# Shaping a Helical Minibinder Against TsaB

A phenylalanine stood at one end of the binding site, leading into a helix that mixed small polar side chains with hydrophobic and basic ones. It belonged to the target, TsaB from Halanaerobiaceae, the dimerization subunit of the tRNA (adenosine(37)-N6)-threonylcarbamoyltransferase complex.

Target sequence: MKGLKKMLVLGIDTSSPVAAIALVGEHGLLAEINIELIHRHSERLIPNIDYLFKETNYSIDELTGLAVGLGPGSFTGLRIGLSTIKTFAQVRKLPVKGLSTLDIMAYGAQACEGMILPLLDARRERVYCAMYDSWNKDIKKVKIWGDSALSVTELIERLKGVADSKKIYVMGNGFVQYQEVFNNASLELIPLSFVLNYPQGGLVAELGAYYLKKGLDDGYLAIKPNYLKRPQAEINWYKKESR

The binder had 64 residues, arranged as two helices joined by a loop.

Starting binder sequence: MAEEELKEVYRVYELFLGEFEKEFEEREDGEDEEDREKDLEIIEKFLEALWEFFEKRFRRKRRR

A model of the two together, with the target as the first chain:
Amino acid sequence: MKGLKKMLVLGIDTSSPVAAIALVGEHGLLAEINIELIHRHSERLIPNIDYLFKETNYSIDELTGLAVGLGPGSFTGLRIGLSTIKTFAQVRKLPVKGLSTLDIMAYGAQACEGMILPLLDARRERVYCAMYDSWNKDIKKVKIWGDSALSVTELIERLKGVADSKKIYVMGNGFVQYQEVFNNASLELIPLSFVLNYPQGGLVAELGAYYLKKGLDDGYLAIKPNYLKRPQAEINWYKKESR
Amino acid sequence: MAEEELKEVYRVYELFLGEFEKEFEEREDGEDEEDREKDLEIIEKFLEALWEFFEKRFRRKRRR
């Protein structure tokens, strides 16, 4: 029996080189794929979603909701993930919950007693970051720094200003990328498991399902990626690319 | 032959392309021109995969 509520949520985050995909139902995680696609999100995302449905013997007709990582992260990756979710939502008339990618990552560390600092590489010695106080046990309610894009230098200075007795747990490719700089700054940062350096599909779907169960629907037409940086160049891409 | 779902996919294509056009027009000038061309090729491949997914679904339904 598939459960009394027939909940079925597909979660996707494509803001990073690792595509995070999961399907959760009434009884928990049905399937999860976290796969490094690098430059292949465009051609591999949909086949992996199809594989997920095939192996679990579900179809998009049975979905009751959708969850999507909004970034921050890759400009093109985010659009691919959002377009996938918007298409499924349009075809199936489904509610959608958008999630900060930093929130998804921090959700995986909610058992840590201390500060949680996910760091995503934003190139050019910058990181996307947020901070969470997890000693309350409900990490979803304890975000103390909003999603920000900072230089590594600015982040280090800000961390020195928060110096107290709490441990700071860190994860993400932004930490890995600039690890030498952080080490040289005499900060006591505690790295978490390296698999937590990217959003996990199960966490996307689980966190999204939690909000959807509370009746929170962002509306698939209205959701937008969290770029934290605006594109400045103006090119009508399908006019130029029609050649 | 277009199915009702394929028509809905076309509607999302129109919304998606409109959002892309606006976002490309607002794109930061400091970004590499080669990255823009790679992004557009990536988007085209994605749209083909998405279309194929729904087209396969249409074919399966017709056999019933």

All structures and outcomes here came from computation, not from experiment. Each step changed the parent, meaning the best binder design so far, and was judged against it.

## Step 1: V12I, L17I and E26R

All three changes lay in the binder's first helix. Val12 rested against target Thr87 and Gln90, Leu17 had no steady partner, and Glu26 grazed target Gln232.

Per the model, the changes probably left recognition intact, and the parent was retained. The variant could not be placed reliably on the target, so its contacts offered no explanation.

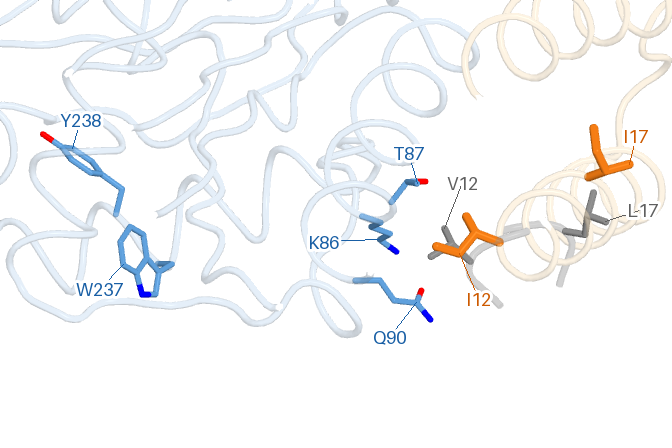
V12I and L17I near target Lys86, Thr87 and Gln90, with old side chains in gray, new ones in orange and target residues in blue. These views use one predicted model apiece and draw its polar contacts as dashes; a bond that most other predictions lack is treated as absent in the text.

## Step 2: R11M and L17F

In the first helix, binder Arg11, which brushed target Gln90, became an uncharged methionine, and the unengaged Leu17 became aromatic.

By the model's reckoning, the variant bound about as well as the parent, which stayed. Its placement was uncertain, but neither original residue had much contact to lose.

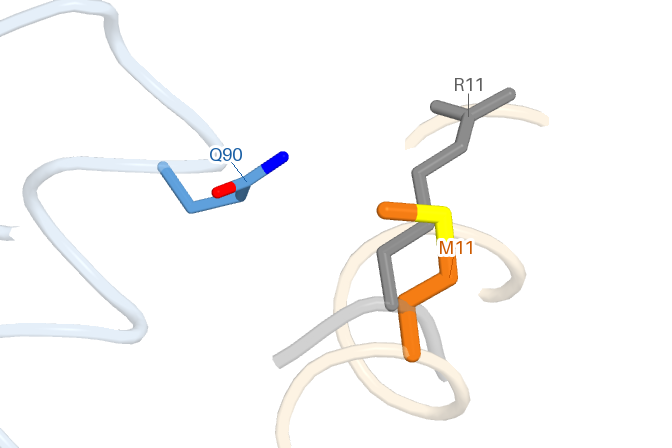
R11M beside target Gln90.

## Step 3: E21V and R27W

Binder Glu21, in the first helix, and Arg27, in the loop, both became hydrophobic. Neither had touched the target consistently.

Scoring placed the variant level with the parent, and it was set aside. Binder Trp27 lay against target Phe75 and Pro231, and binder Phe24 also reached Phe75. Such rings often pack well together, but here the added contacts brought no predicted gain.

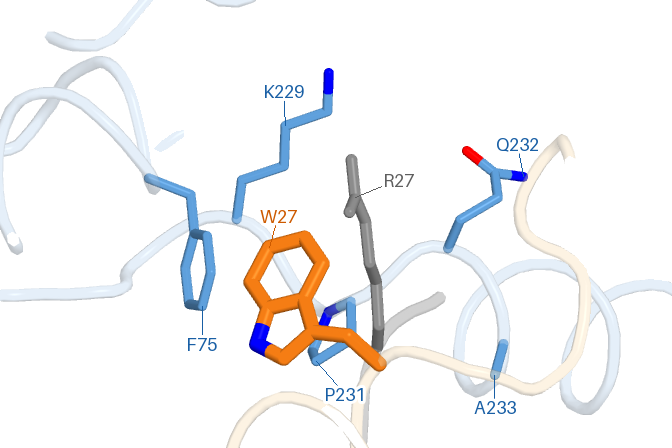
R27W with target Phe75, Lys229, Pro231, Gln232 and Ala233.

## Step 4: V12Y, E23W and A49F

Three aromatic side chains entered together. Binder Val12 had touched target Thr87 and Gln90, and Ala49, in the second helix, had touched target Ile46. Binder Glu23 had packed against target Phe75 and Tyr227, hydrogen-bonding to the latter and forming a salt bridge with target Arg79.

The model indicated that the combination probably impaired recognition, and it was dropped. No dependable pose emerged. Tryptophan could not preserve the salt bridge, and the other rings may have crowded the interface, but these effects were not separated.

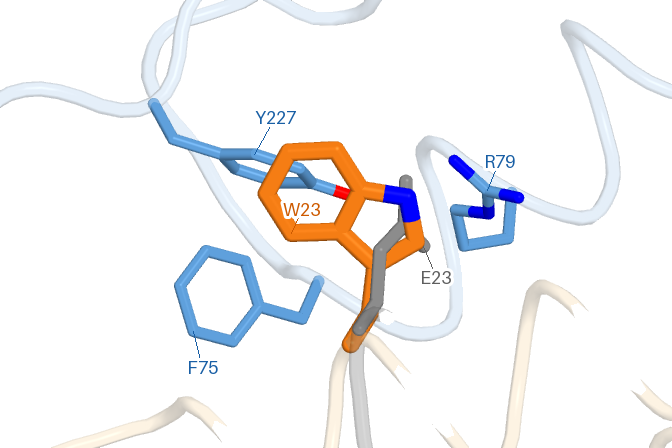
E23W with target Phe75, Arg79 and Tyr227.

## Step 5: E8D

Binder Glu8, early in the first helix, hydrogen-bonded to target Gln90 and formed a salt bridge with target Lys93. Aspartate shortened it by one carbon.

The variant was predicted to be as good a binder as the parent and was not adopted. Its contacts were unresolved, although keeping the negative charge may have sufficed.

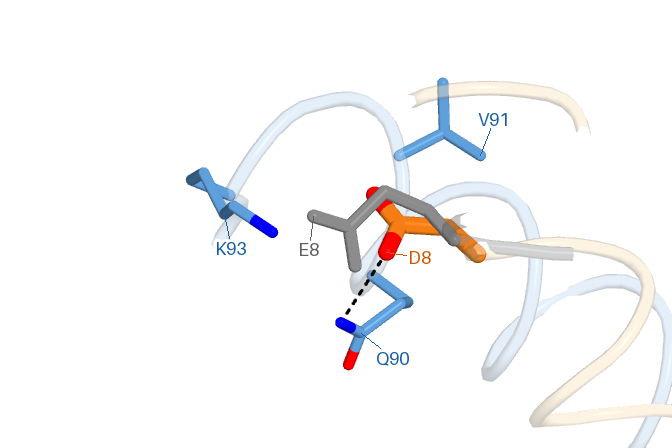
E8D with target Gln90, Val91 and Lys93.

## Step 6: R57L

Binder Arg57, in the second helix, leaned on target Ile60 and paired with target Asp61, but also lay near the like charge of target Arg92.

The computed ranking put R57L alongside the parent, so arginine remained. No clear pose supported an explanation, but losing an attraction and a repulsion together may have balanced out.

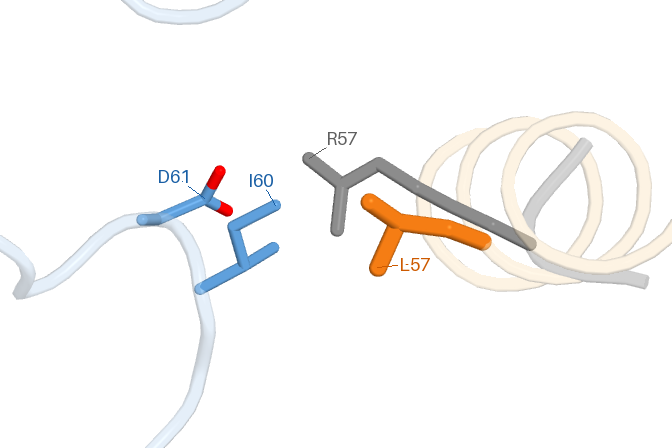
R57L beside target Ile60 and Asp61.

## Step 7: E25K

This change reversed the charge of binder Glu25, a first-helix residue without a lasting target contact.

According to the model, recognition was probably unaffected, and the parent stood. Lysine found no partner either. Elsewhere, binder Glu5 gained a salt bridge to target Arg92, with no evident benefit.

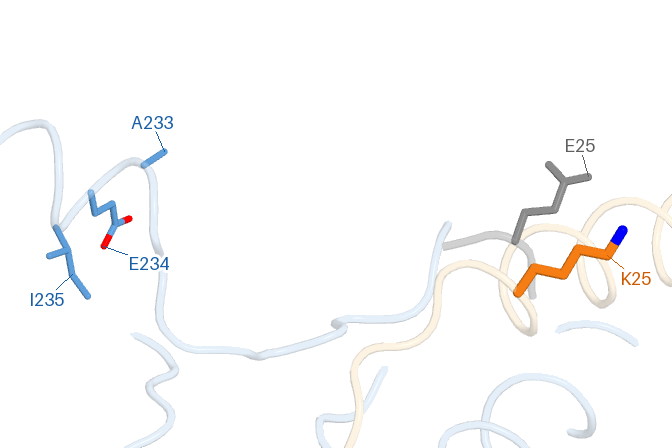
E25K with target Ala233, Glu234 and Ile235.

## Step 8: F20L

Binder Phe20, in the first helix, lay against target Arg79. Leucine kept the position hydrophobic while removing its ring.

Modelled binding matched the parent's, and phenylalanine was kept. The variant's position on the target was unsettled, but the tie suggested that this parent did not depend on the ring.

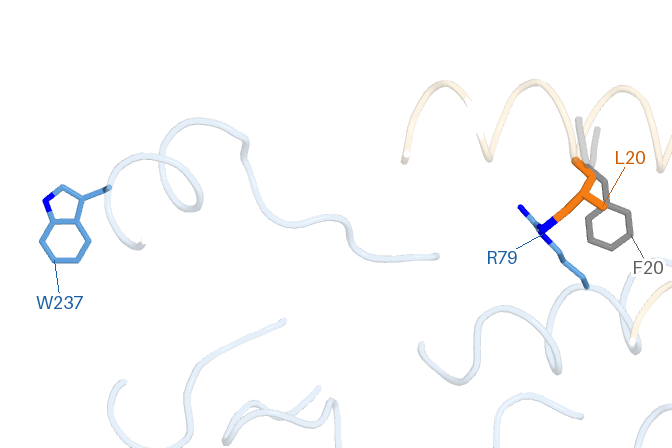
F20L with target Arg79 and Trp237.

## Step 9: E26K, L50M and F54Y

Binder Glu26 only skimmed target Gln232. In the second helix, Leu50 touched target Ile46 and Thr87, while Phe54 sat among target Ile60, Thr87, Phe88 and Val91.

Scoring placed the variant below the parent, and it was discarded. No trustworthy pose was found. Tyrosine's hydroxyl may have suited the largely nonpolar patch poorly, or flexible methionine may have packed less well, but no single change could be blamed.

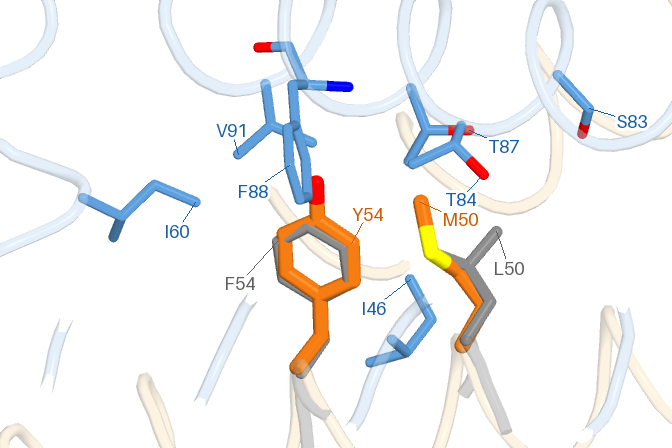
F54Y and L50M with target Ile46, Ile60, Thr87, Phe88 and Val91.

## Step 10: F24E

Binder Phe24, late in the first helix, had no regular target contact. Glutamate replaced its ring with a negative charge.

Per the model, F24E probably preserved recognition, and the parent continued unchanged. The new contacts could not be established, but the result fitted a position that contributed little in this parent.

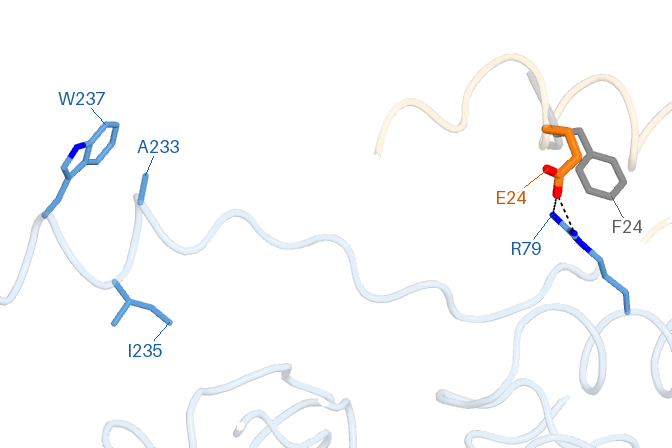
F24E with target Arg79, Ala233, Ile235 and Trp237.

## Step 11: I43F and F46H

These positions lay about one turn apart in the second helix. Binder Ile43 touched target Thr76, while Phe46 was surrounded by target Ser42, Ile46, Ile80, Ser83 and Thr84.

By the model's reckoning, the variant was a far stronger binder, and it became the parent.

Binder Phe43 now lay against target Arg79, Ile80 and Ser83. Binder His46 kept the packing against target Ser42, Ile46 and Ile80, and added hydrogen bonds to target Ser83, Thr84 and the backbone of Ile80. The first helix gained contacts too: binder Phe16, Phe20 and Phe24 reached target Lys86, Thr76 and Phe75, respectively.

Histidine probably suited this partly polar pocket because it offered a flat ring with nitrogens able to satisfy nearby polar groups, which phenylalanine could not do. The larger side chain at position 43 may have filled neighboring space. Neither change was tried alone, so the credit belonged to the pair.

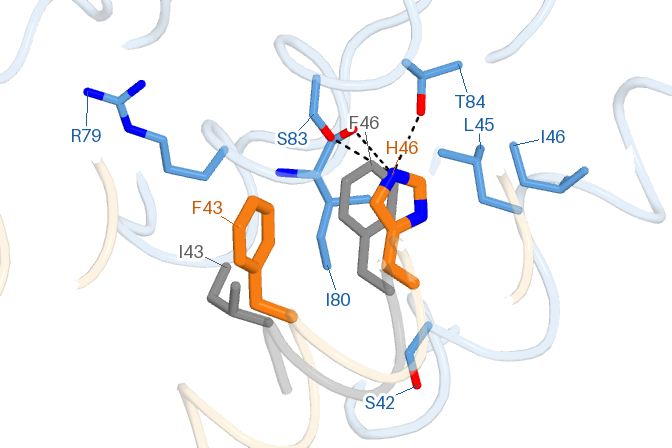
F46H and I43F with target Ser42, Ile46, Arg79, Ile80, Ser83 and Thr84.

## Step 12: E23D, H46E and F53H

Binder Glu23 touched target Phe75, paired with Arg79 and hydrogen-bonded to Tyr227. Binder His46 held its hydrogen bonds in the pocket, and Phe53, two turns along, contacted target Ile46, Asp50, Ile60 and Phe88.

The computed ranking put this variant far below the parent, and it was rejected. Without a reliable pose, the causes remained conjecture. Glutamate may have buried a charge where a ring had fitted, aspartate may have fallen short of its partners, and histidine at position 53 may have weakened hydrophobic packing.

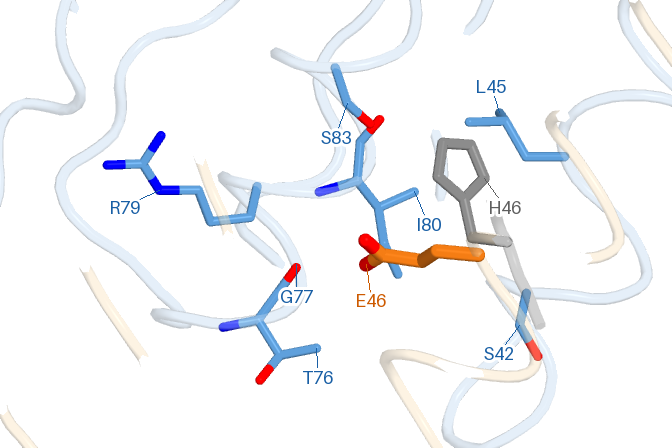
H46E, with the variant laid onto the parent's pose, near target Ser42, Thr76, Arg79, Ile80 and Ser83.

## Step 13: F20R, F24Y and R27M

In this parent, binder Phe20, Phe24 and loop residue Arg27 all gathered around target Phe75. Phe20 also touched target Thr76 and Arg79.

The model indicated that these changes probably impaired recognition, so none was kept. Binder Tyr24 and Met27 still met target Phe75, but Arg20 retained only target Arg79. Binder Glu19 lost its salt bridge to that arginine, and binder Phe53 lost touch with target Ile60. Reduced packing and adjacent positive charges at position 20 offered a plausible cause, though that change was not isolated.

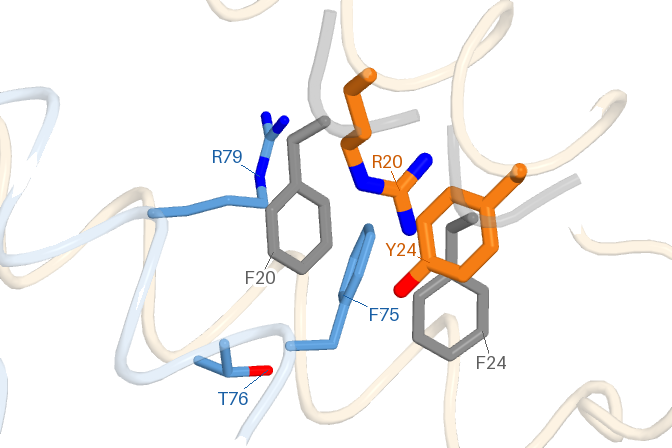
F20R and F24Y with target Phe75, Thr76 and Arg79.

## Step 14: G30F

Binder Gly30, in the loop, had no persistent target contact. This change gave it a bulky side chain.

The variant was predicted to be a weaker binder than the parent, and glycine stayed. Phe30 found no steady partner, while binder Glu19 lost its salt bridge to target Arg79 and binder Phe20 lost contact with target Thr76. Because glycine permits unusual backbone angles, replacing it may have reshaped the loop and disturbed the adjoining helix.

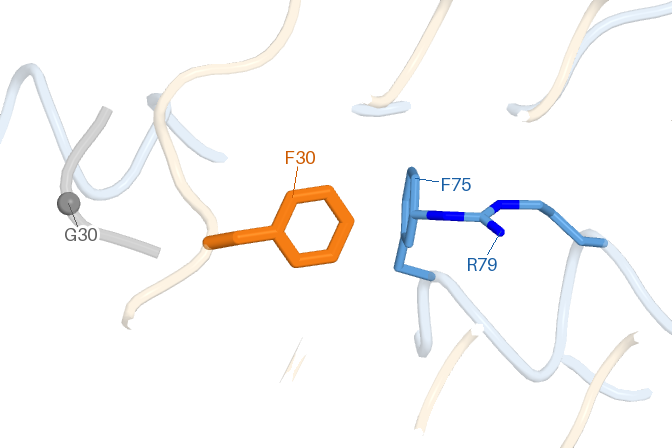
G30F, with the old binder laid onto the new pose, shown with target Phe75 and Arg79.

## Step 15: E26K, D39A and R59E

Binder Asp39, in the second helix, hydrogen-bonded to target Thr76. The charge reversals fell on binder Glu26 and Arg59, one in each helix and neither steadily engaged.

Scoring placed the variant above the parent, and all three changes were carried forward. Lys26 and Glu59 remained unengaged, Ala39 only brushed target Thr76, and binder Glu23 lost its hydrogen bond to target Tyr227. The contacts therefore did not explain the gain. Alanine's preference for helices or the redistributed charge may have helped.

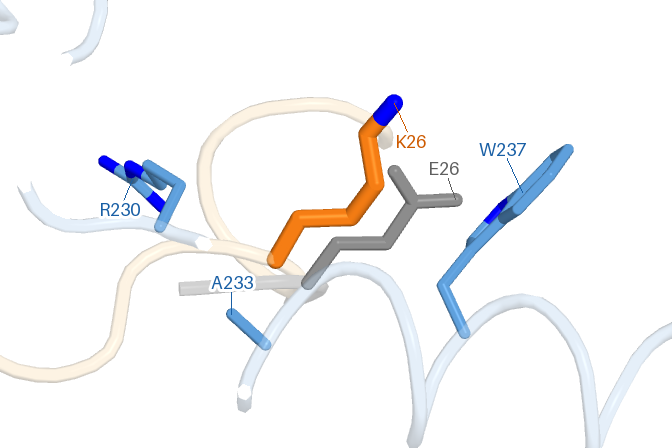
E26K with target Arg230, Ala233 and Trp237.

## Step 16: V12L

Binder Val12 now made only glancing contact with target Thr87 and Gln90. Leucine extended its reach.

Per the model, V12L probably enhanced recognition, and it was kept. Leu12 settled against both target residues, and the backbone of binder Gly30 gained a hydrogen bond to target Arg123. Leucine probably bridged a small gap while suiting the helix. Isoleucine and tyrosine had brought no gain here, perhaps owing to their shapes, but both were tried alongside other changes in an earlier parent.

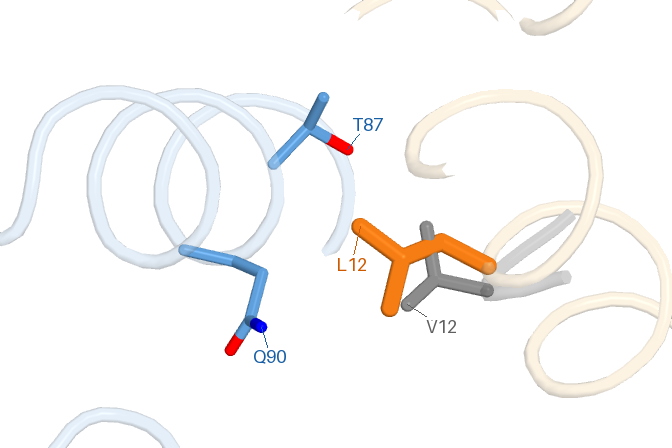
V12L beside target Thr87 and Gln90.

## The resulting design

The best design carried V12L, E26K, D39A, I43F, F46H and R59E. It was predicted to bind far better than the starting design, with a confidently modelled interface.

Final binder sequence: MAEEELKEVYRLYELFLGEFEKEFEKREDGEDEEDREKALEIFEKHLEALWEFFEKRFERKRRR

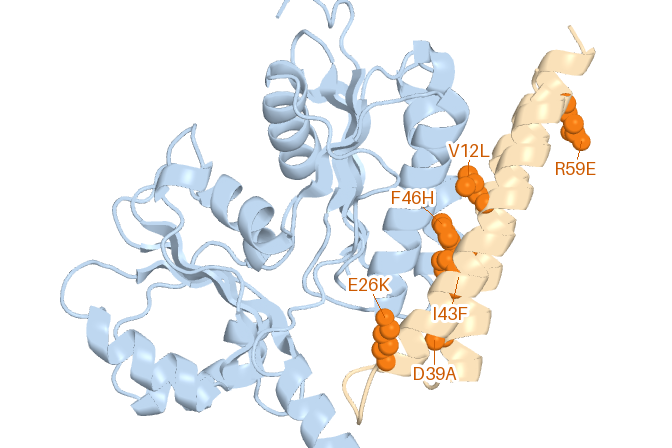
The final complex, with the target in pale blue, the binder in pale orange and the side chains that differ from the start as orange spheres.

## What this target wanted from a binder

At the center, the predictions favored a hydrogen-bonding ring paired with a hydrophobic one: binder His46 facing target Ile80, Ser83 and Thr84, with Phe43 beside it. Farther along, binder Ala49, Leu50, Phe53 and Phe54 supplied nonpolar cover for target Ile46, Ile60, Thr87, Phe88 and Val91.

On the first helix, the favored design had leucine at position 12, Phe16 against target Ser83 and Lys86, and Phe20 and Phe24 around target Phe75. Glycine was preferred to phenylalanine at loop position 30. Salt bridges joined binder Glu5, Glu19, Lys56 and Arg57 to target Arg92, Arg79, Asp50 and Asp61, respectively, although Arg57 had appeared replaceable in the starting design.

The predictions argued against bulk at binder position 30. More tentatively, since these changes came in groups, they discouraged a negative charge at 46, a positive charge at 20, more polar rings at 53 and 54, and large aromatics at 12, 23 and 49.